Fitting a nanobody to a helical site on a Brassica protein

This site poses a problem of mixed chemistry: its helices display greasy methionine, leucine and valine side chains beside charged arginine and aspartate. A binder has to cover the nonpolar surface while leaving the charged groups either water or a hydrogen-bond partner. The target is a Brassica No apical meristem-associated C-terminal domain-containing protein, or possibly one domain of it. Every structure and binding outcome here is computed rather than measured.

Target sequence: MRPPGVKATKSRGKKTVDEENAMKKFETMWNIKQQDMAMKERLSKMRFLDSLVAKKEHLSDYEEALKQKFTKELLFN

Starting nanobody: QVQLQESGGGLVQAGGSLRLSCAASGSSISTGFVTWYRQAPGKQREWVATMIFSGSTLYASSVEGRFTLSRDNAKNTVYLQMNSLKPEDTAVYYCNLLTVVGRYWGQGTQVTVSS

Predicted starting complex, target first:
Amino acid sequence: MRPPGVKATKSRGKKTVDEENAMKKFETMWNIKQQDMAMKERLSKMRFLDSLVAKKEHLSDYEEALKQKFTKELLFN
Amino acid sequence: QVQLQESGGGLVQAGGSLRLSCAASGSSISTGFVTWYRQAPGKQREWVATMIFSGSTLYASSVEGRFTLSRDNAKNTVYLQMNSLKPEDTAVYYCNLLTVVGRYWGQGTQVTVSS
């Protein structure tokens, strides 16, 4: 019979705290990377739409479709 | 903190003109797209016009030829000149700034066009 007062719970050890800190660092780096990728994607779409709108020559049917697509995506939500 | 302040709304007779202003602080208007939207009671918000990075402009077909966007970078302000106004132009007009980091809205300005 196990003696009275022996608990199954354990204090958090240094290894577990180190593992939690490493996961927090990873989550932070991951969130920064995701934000960076989202900003770059938005900037690329904005620059592409800008180039189509600023173009003085006639747009091809494909270019006109892309202009409408990105206008809708960026400006209509 | 980016803030947009619309002004210039009011009551005008059909055929008249108004100039709306959108003054920005906390971010330069030249680093994003500045868009005017409008919303009439009981209707969905409607895209009106956008000024892009280069200063080139896009207009909804319902306002093209009557509305003109311009900007003053020194005042960090975009203007919407509205000519030949019609009762169907009656709405709250909202300014929006889209930057690489976010979308920002003003509080709106009422435009009422009487017949």
């Amino acid at each position: 019979m196990r003696p009275p007062g022996v608990k199954a719970t354990k204090s958090r050890g240094k290894k577990t705290v180190d593992e939690e800190n490493a996961m927090k660092k990873f989550e932070t780096m991951w969130n920064i990377k995701q934000q960076d990728m989202a900003m770059k994607e938005r900037l690329s779409k904005m620059r592409f739409l800008d180039s189509l709108v600023a173009k003085k020559e006639h747009l091809s049917d494909y270019e006109e479709a892309l202009k409408q697509k990105f206008t809708k995506e960026l400006l209509f939500n | 903190q980016v803030q947009l302040q619309e002004s210039g709304g009011g009551l005008v007779q059909a055929g008249g003109s108004l100039r709306l202003s959108c003054a920005a602080s906390g971010s330069s208007i030249s680093t994003g797209f500045v868009t005017w939207y409008r919303q009439a009671p009981g209707k969905q918000r409607e895209w009106v016009a956008t000024m892009i990075f280069s200063g080139s402009t896009l207009y909804a077909s319902s306002v093209e030829g009557r509305f003109t966007l311009s900007r003053d970078n020194a005042k960090n302000t975009v203007y919407l000149q509205m000519n030949s106004l019609k009762p169907e132009d009656t709405a709250v007009y909202y300014c929006n700034l889209l930057t690489v980091v976010g979308r920002y809205w003003g509080q709106g300005t009422q435009v009422t066009v009487s017949s």

Numbering runs sequentially along each chain, not by an antibody scheme. The nanobody meets the target through its framework and its loops, CDR1, CDR2 and CDR3. Each mutant carries replacements in the nanobody and is compared with the parent, the best design so far.

1. With isoleucine in place of Phe53, tryptophan in place of Ser56 and tyrosine in place of Gly102, the predicted interface is less stable. In CDR2, Trp56 rests against target Val53 and Ala54, but position 53 trades its packing on target Leu43, Met46, Arg47 and Asp50 for a backbone hydrogen bond. That loss plausibly outweighs the gain, since Tyr102 only grazes the target.

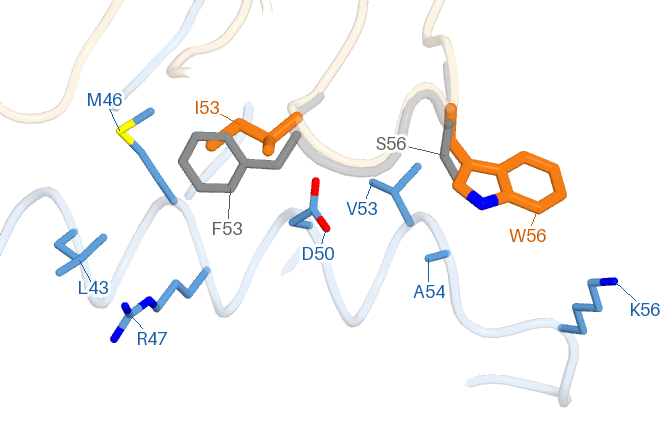
Isoleucine at 53 and tryptophan at 56 near target Met46, Asp50 and Val53, with old side chains gray, new ones orange and target residues blue. Throughout, dashed lines are the polar contacts of just the one model drawn; the text goes by what most predictions agree on, which may be fewer bonds.

2. For the mutant with methionine in place of Phe53 and phenylalanine in place of Val100, predicted affinity improves. Flexible Met53 lies along target Met46, Arg47 and Asp50, while Phe100 in CDR3 covers target Met39 and Leu43, as valine does. They add backbone hydrogen bonds to target Asp50 and Arg42, respectively. Either replacement could be responsible, and both pass to the new parent.

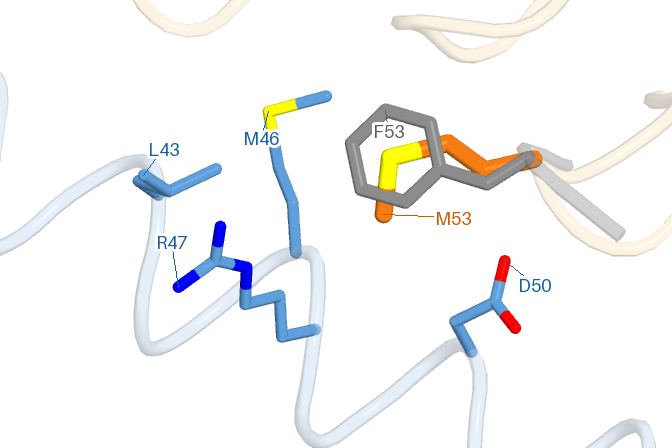
Methionine in place of Phe53, beside target Leu43, Met46, Arg47 and Asp50.

3. The computed affinity conferred by serine in place of Thr31, phenylalanine in place of Met53 and lysine in place of Arg103 trails the parent's. Position 53 keeps its contacts, and position 31 has no lasting ones. Position 103 shifts its hydrogen bond from the backbone of target Leu74 to that of Asn77, and binder Ser54 loses its side-chain bond to target Asp50, so altered polar contacts may be the cost.

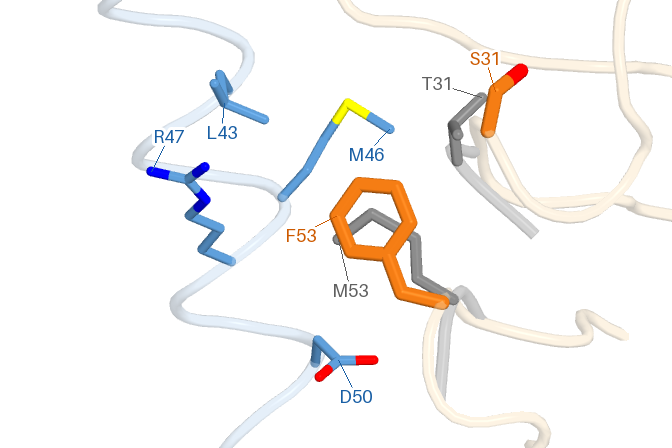
Phenylalanine at 53 and serine at 31, with target Met46, Arg47 and Asp50.

4. Given glycine in place of Phe33 and tyrosine in place of Arg103, the nanobody is expected to bind far less readily. In the parent, Phe33 of CDR1 covers target Met46 and Leu49, and Arg103 bonds to the backbone of target Leu74. The mutant cannot be placed reliably, so blaming the loss of these contacts remains an inference.

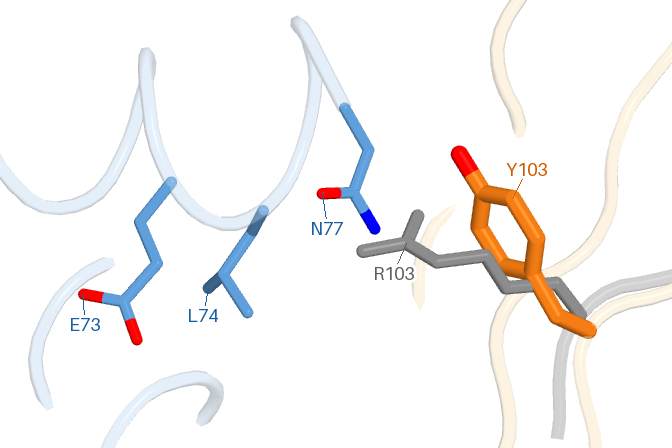
Tyrosine at 103, laid onto the parent's pose near target Glu73, Leu74 and Asn77.

5. The mutant with proline in place of Phe33 and glycine in place of Phe100 is predicted to bind far worse. Pro33 touches target Met46 and Leu75 but misses Leu49, and Gly100 has no side chain to cover target Met39 and Leu43. Removing both rings probably leaves too much nonpolar surface exposed.

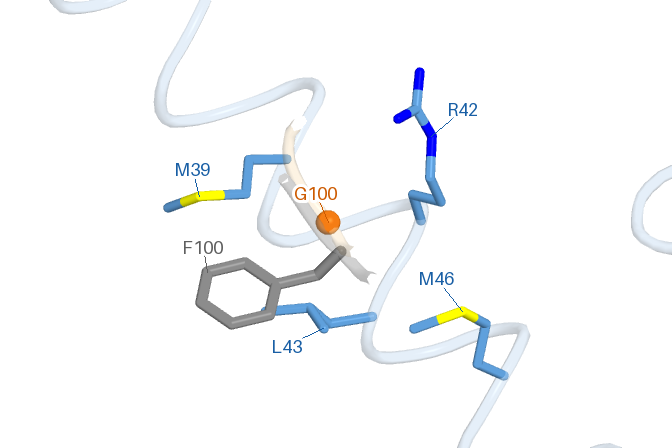
Glycine in place of Phe100, beside target Met39, Arg42, Leu43 and Met46.

6. The modelled effect on binding of glycine in place of Thr31, alanine in place of Ser56 and valine in place of Phe100 is negative. All three positions keep their contact patterns, which therefore do not explain the decline. Valine may bury less of target Met39 and Leu43, or glycine may loosen CDR1.

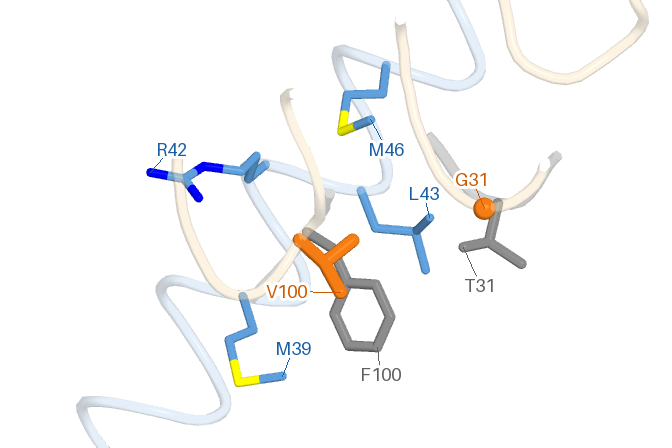
Valine at 100 and glycine at 31, with target Met39, Arg42 and Leu43.

7. With threonine in place of Ile52 and alanine in place of Ser54, the predicted interface is more stable. Threonine, branched like isoleucine, preserves the packing against target Asp50 and Val53 while its hydroxyl adds a hydrogen bond to that aspartate. Ala54 gives up serine's side-chain bond to the same residue, suggesting that threonine supplies the benefit, though neither is tested alone. Both are carried forward.

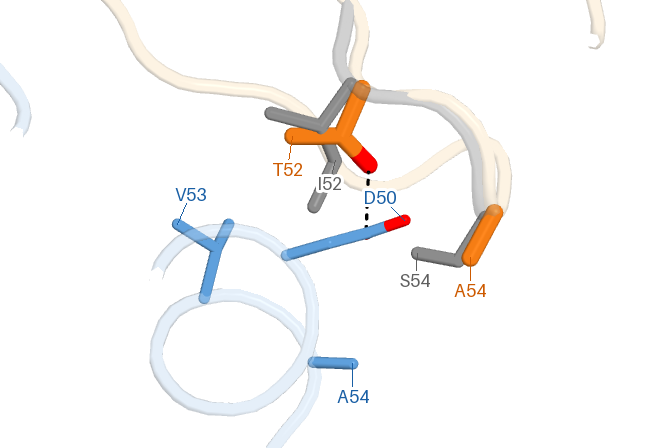
Threonine at 52 and alanine at 54, beside target Asp50, Val53 and Ala54.

8. For the mutant with proline in place of Phe33 and valine in place of Leu58, predicted affinity declines sharply. The parent's Phe33 now spans target Met46, Leu49 and Asp50, and its Leu58 meets target Val53. No trustworthy pose emerges, but proline removes the aromatic surface and constrains the backbone, and either change could hurt.

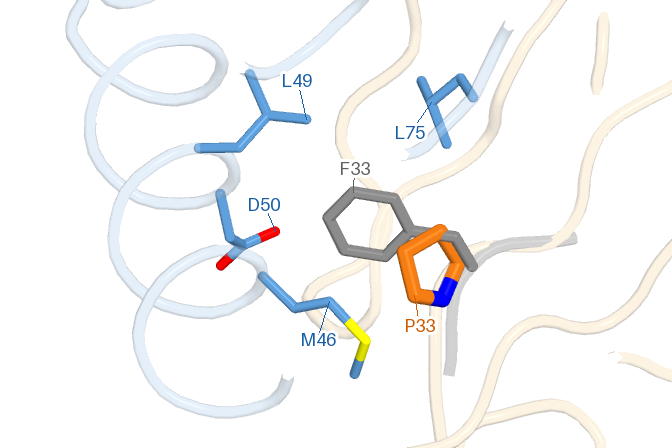
Proline in place of Phe33, near target Met46, Leu49, Asp50 and Leu75.

9. The computed affinity conferred by glycine in place of Met53, valine in place of Leu98 and methionine in place of Phe100 falls far below the parent's. Met100 still covers target Met39 and Leu43. Gly53, however, offers only a backbone bond, and the shorter Val98 scarcely reaches target Met46 and Leu74. Lost packing around target Met46 is a likely cause.

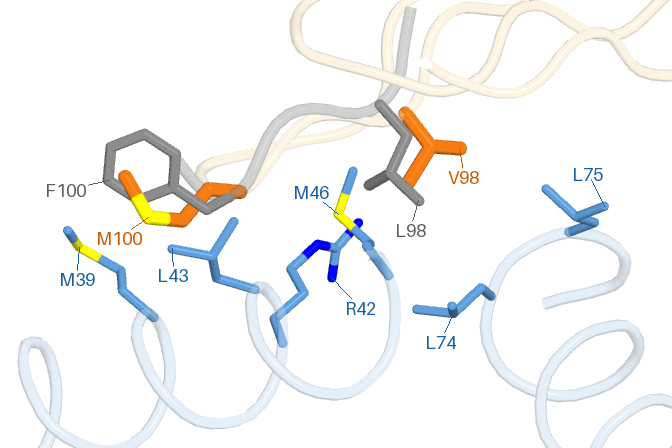
Methionine at 100 and valine at 98, near target Met39, Leu43, Met46 and Leu74.

10. Given leucine in place of Gly32 and methionine in place of both Thr50 and Val101, the nanobody is expected to bind less readily. Met50 stays against target Leu75, and Met101 gains contact with target Met39. Yet binder Leu58 leaves target Val53, and binder Thr99 loses its backbone bond to target Arg42. The extra bulk may shift the fit, so new contacts need not mean progress.

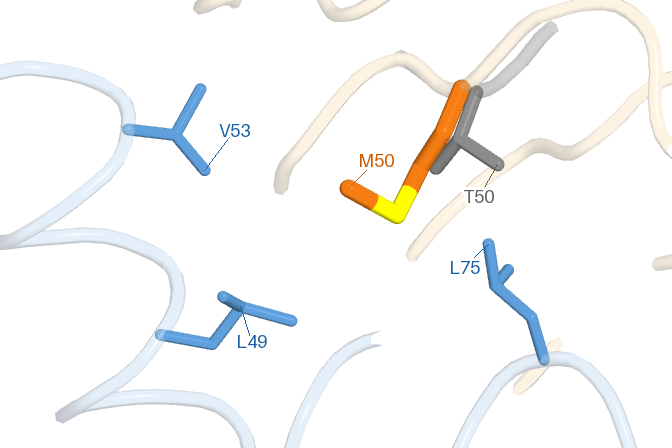
Methionine in place of Thr50, near target Leu49, Val53 and Leu75.

11. The mutant with serine in place of Thr52 and valine in place of Gly102 is predicted to bind far worse. Serine retains the hydrogen bond to target Asp50 but, lacking threonine's methyl group, no longer packs against that residue or target Val53. This suggests a hydroxyl alone is insufficient, although Val102, which merely brushes target Arg42, could also strain CDR3.

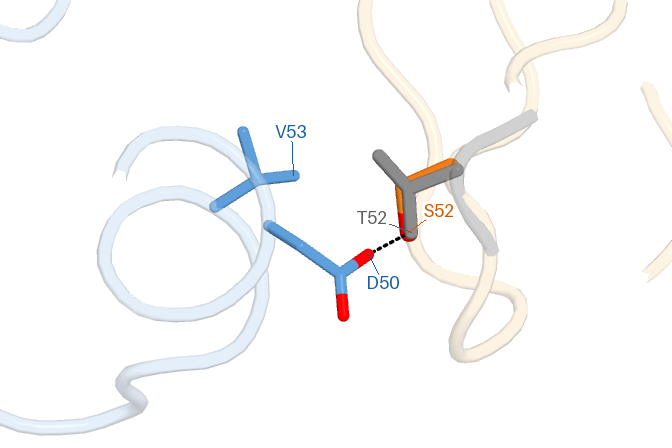
Serine in place of Thr52, beside target Asp50 and Val53.

12. The modelled effect on binding of aspartate in place of Ser28 and proline in place of Phe100 is roughly neutral. Position 28 stays out of steady contact. Pro100 covers target Leu43 and Met46, while binder Val101 takes over target Met39. This patch can apparently be covered without an aromatic ring, but the parent is retained.

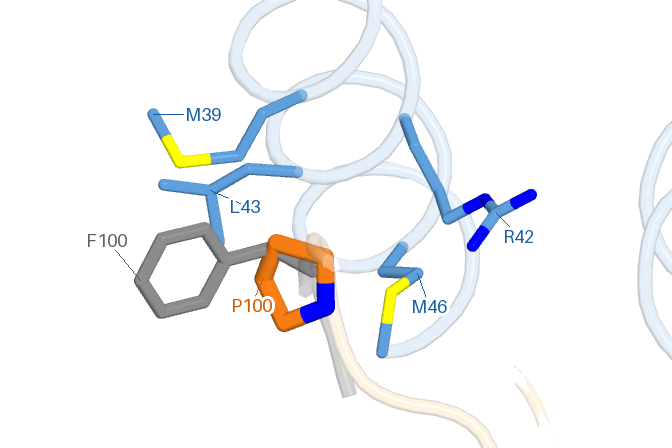
Proline in place of Phe100, beside target Met39, Arg42, Leu43 and Met46.

13. With lysine in place of Met53, isoleucine in place of Ser56 and tryptophan in place of Leu58, the predicted interface is far less stable. Without a dependable pose, explanations are tentative. Lysine brings positive charge where methionine lies against target Arg47, and the two larger side chains may crowd target Val53.

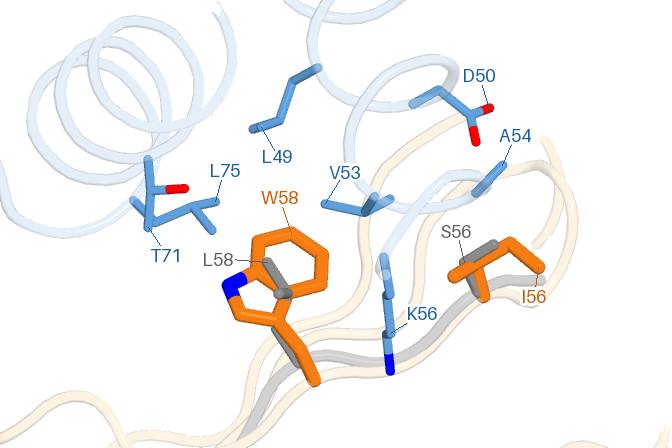
Tryptophan at 58 and isoleucine at 56, near target Asp50, Val53 and Ala54.

14. For the mutant with glutamate in place of Gly32 and arginine in place of Thr99, predicted affinity declines steeply. Position 32 loses only a glancing touch on target Met46, and Arg99 keeps the backbone bond to target Arg42. Neither new charge finds a partner on the target, but the contacts do not account for so large a drop.

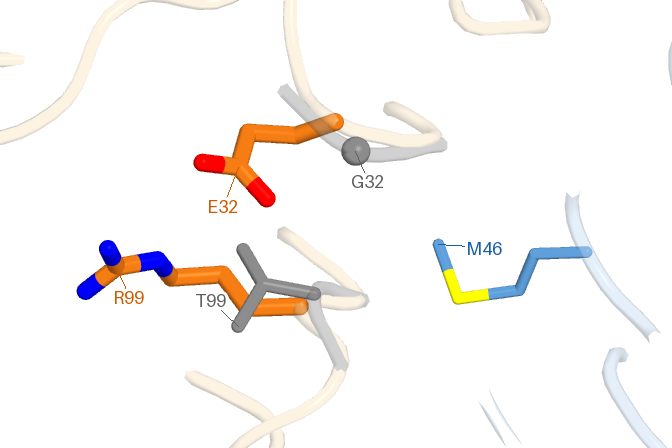
Arginine at 99 and glutamate at 32, with target Met46.

15. The computed affinity conferred by valine in place of Ile29, serine in place of Ala54 and alanine in place of Ser56 exceeds the parent's. Ser54 restores a side-chain hydrogen bond to target Asp50, now alongside that from binder Thr52. Ala56 extends its position's packing from target Val53 to target Ala54. Both gains plausibly help, while Val29 makes no persistent contact. All three are kept.

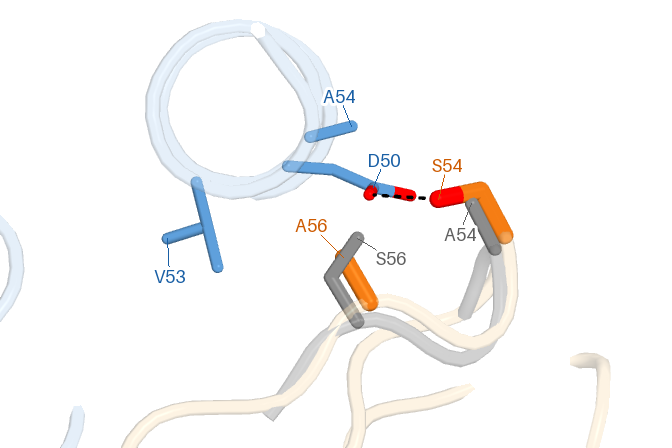
Alanine at 56 and serine at 54, beside target Asp50, Val53 and Ala54.

16. Given tyrosine in place of Ser54 and tryptophan in place of Val101, the nanobody is expected to bind less readily. Tyr54 leans on target Asp50 and keeps the backbone bond but loses the side-chain one, perhaps because its hydroxyl sits too far out. Trp101, despite its size, only skims target Met39 and Arg42.

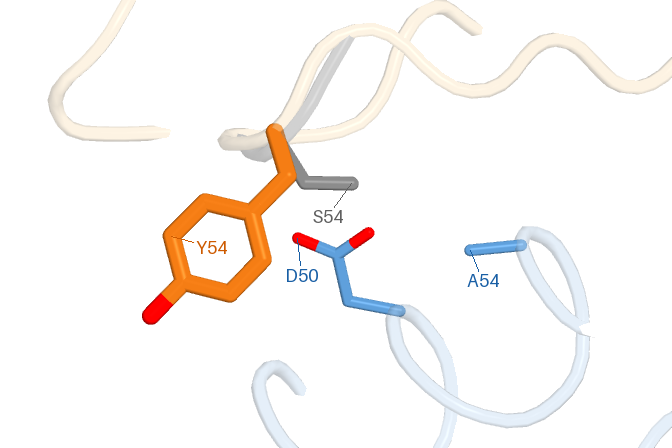
Tyrosine in place of Ser54, beside target Asp50 and Ala54.

The best design is mutant 15, which differs from the start by Val29, Thr52, Met53, Ala56 and Phe100. It is predicted to bind far better than the starting nanobody, with moderate confidence in the modelled interface.

Final nanobody: QVQLQESGGGLVQAGGSLRLSCAASGSSVSTGFVTWYRQAPGKQREWVATMTMSGATLYASSVEGRFTLSRDNAKNTVYLQMNSLKPEDTAVYYCNLLTFVGRYWGQGTQVTVSS

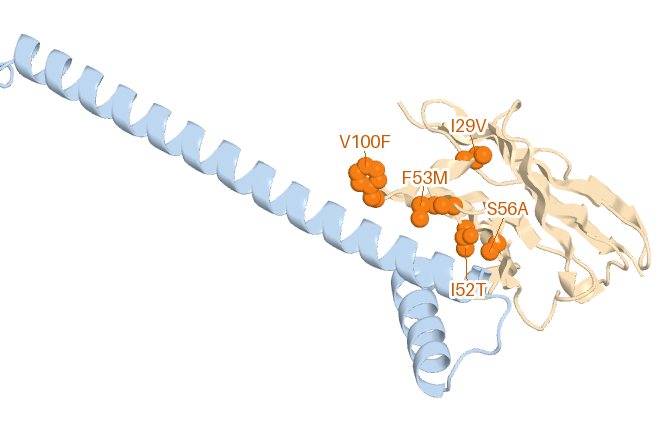
The final complex, with the target pale blue, the binder pale orange and side chains that differ from the start as orange spheres.

The predictions favor nonpolar cover around target Met46, supplied by an aromatic Phe33, a flexible Met53 and the reach of Leu98. At target Asp50 they favor small hydroxyl side chains: Thr52, which also packs, and Ser54, with compact Ala56 nearby. Target Met39 and Leu43 suit a nonpolar residue at binder position 100, where the mutant carrying proline fares about as well as phenylalanine. Binder Tyr37, Trp47, Thr50 and Arg103 hold the target's Leu74 to Phe76 stretch, and the backbone of binder Thr99 bonds to target Arg42.

Because the replacements come in groups, no single position is proven essential. Even so, the predictions argue against removing the ring at 33, trimming the packing at 52, 53 or 98, introducing charge at 32, 53 or 99, and placing large aromatic side chains at 54, 56 or 58.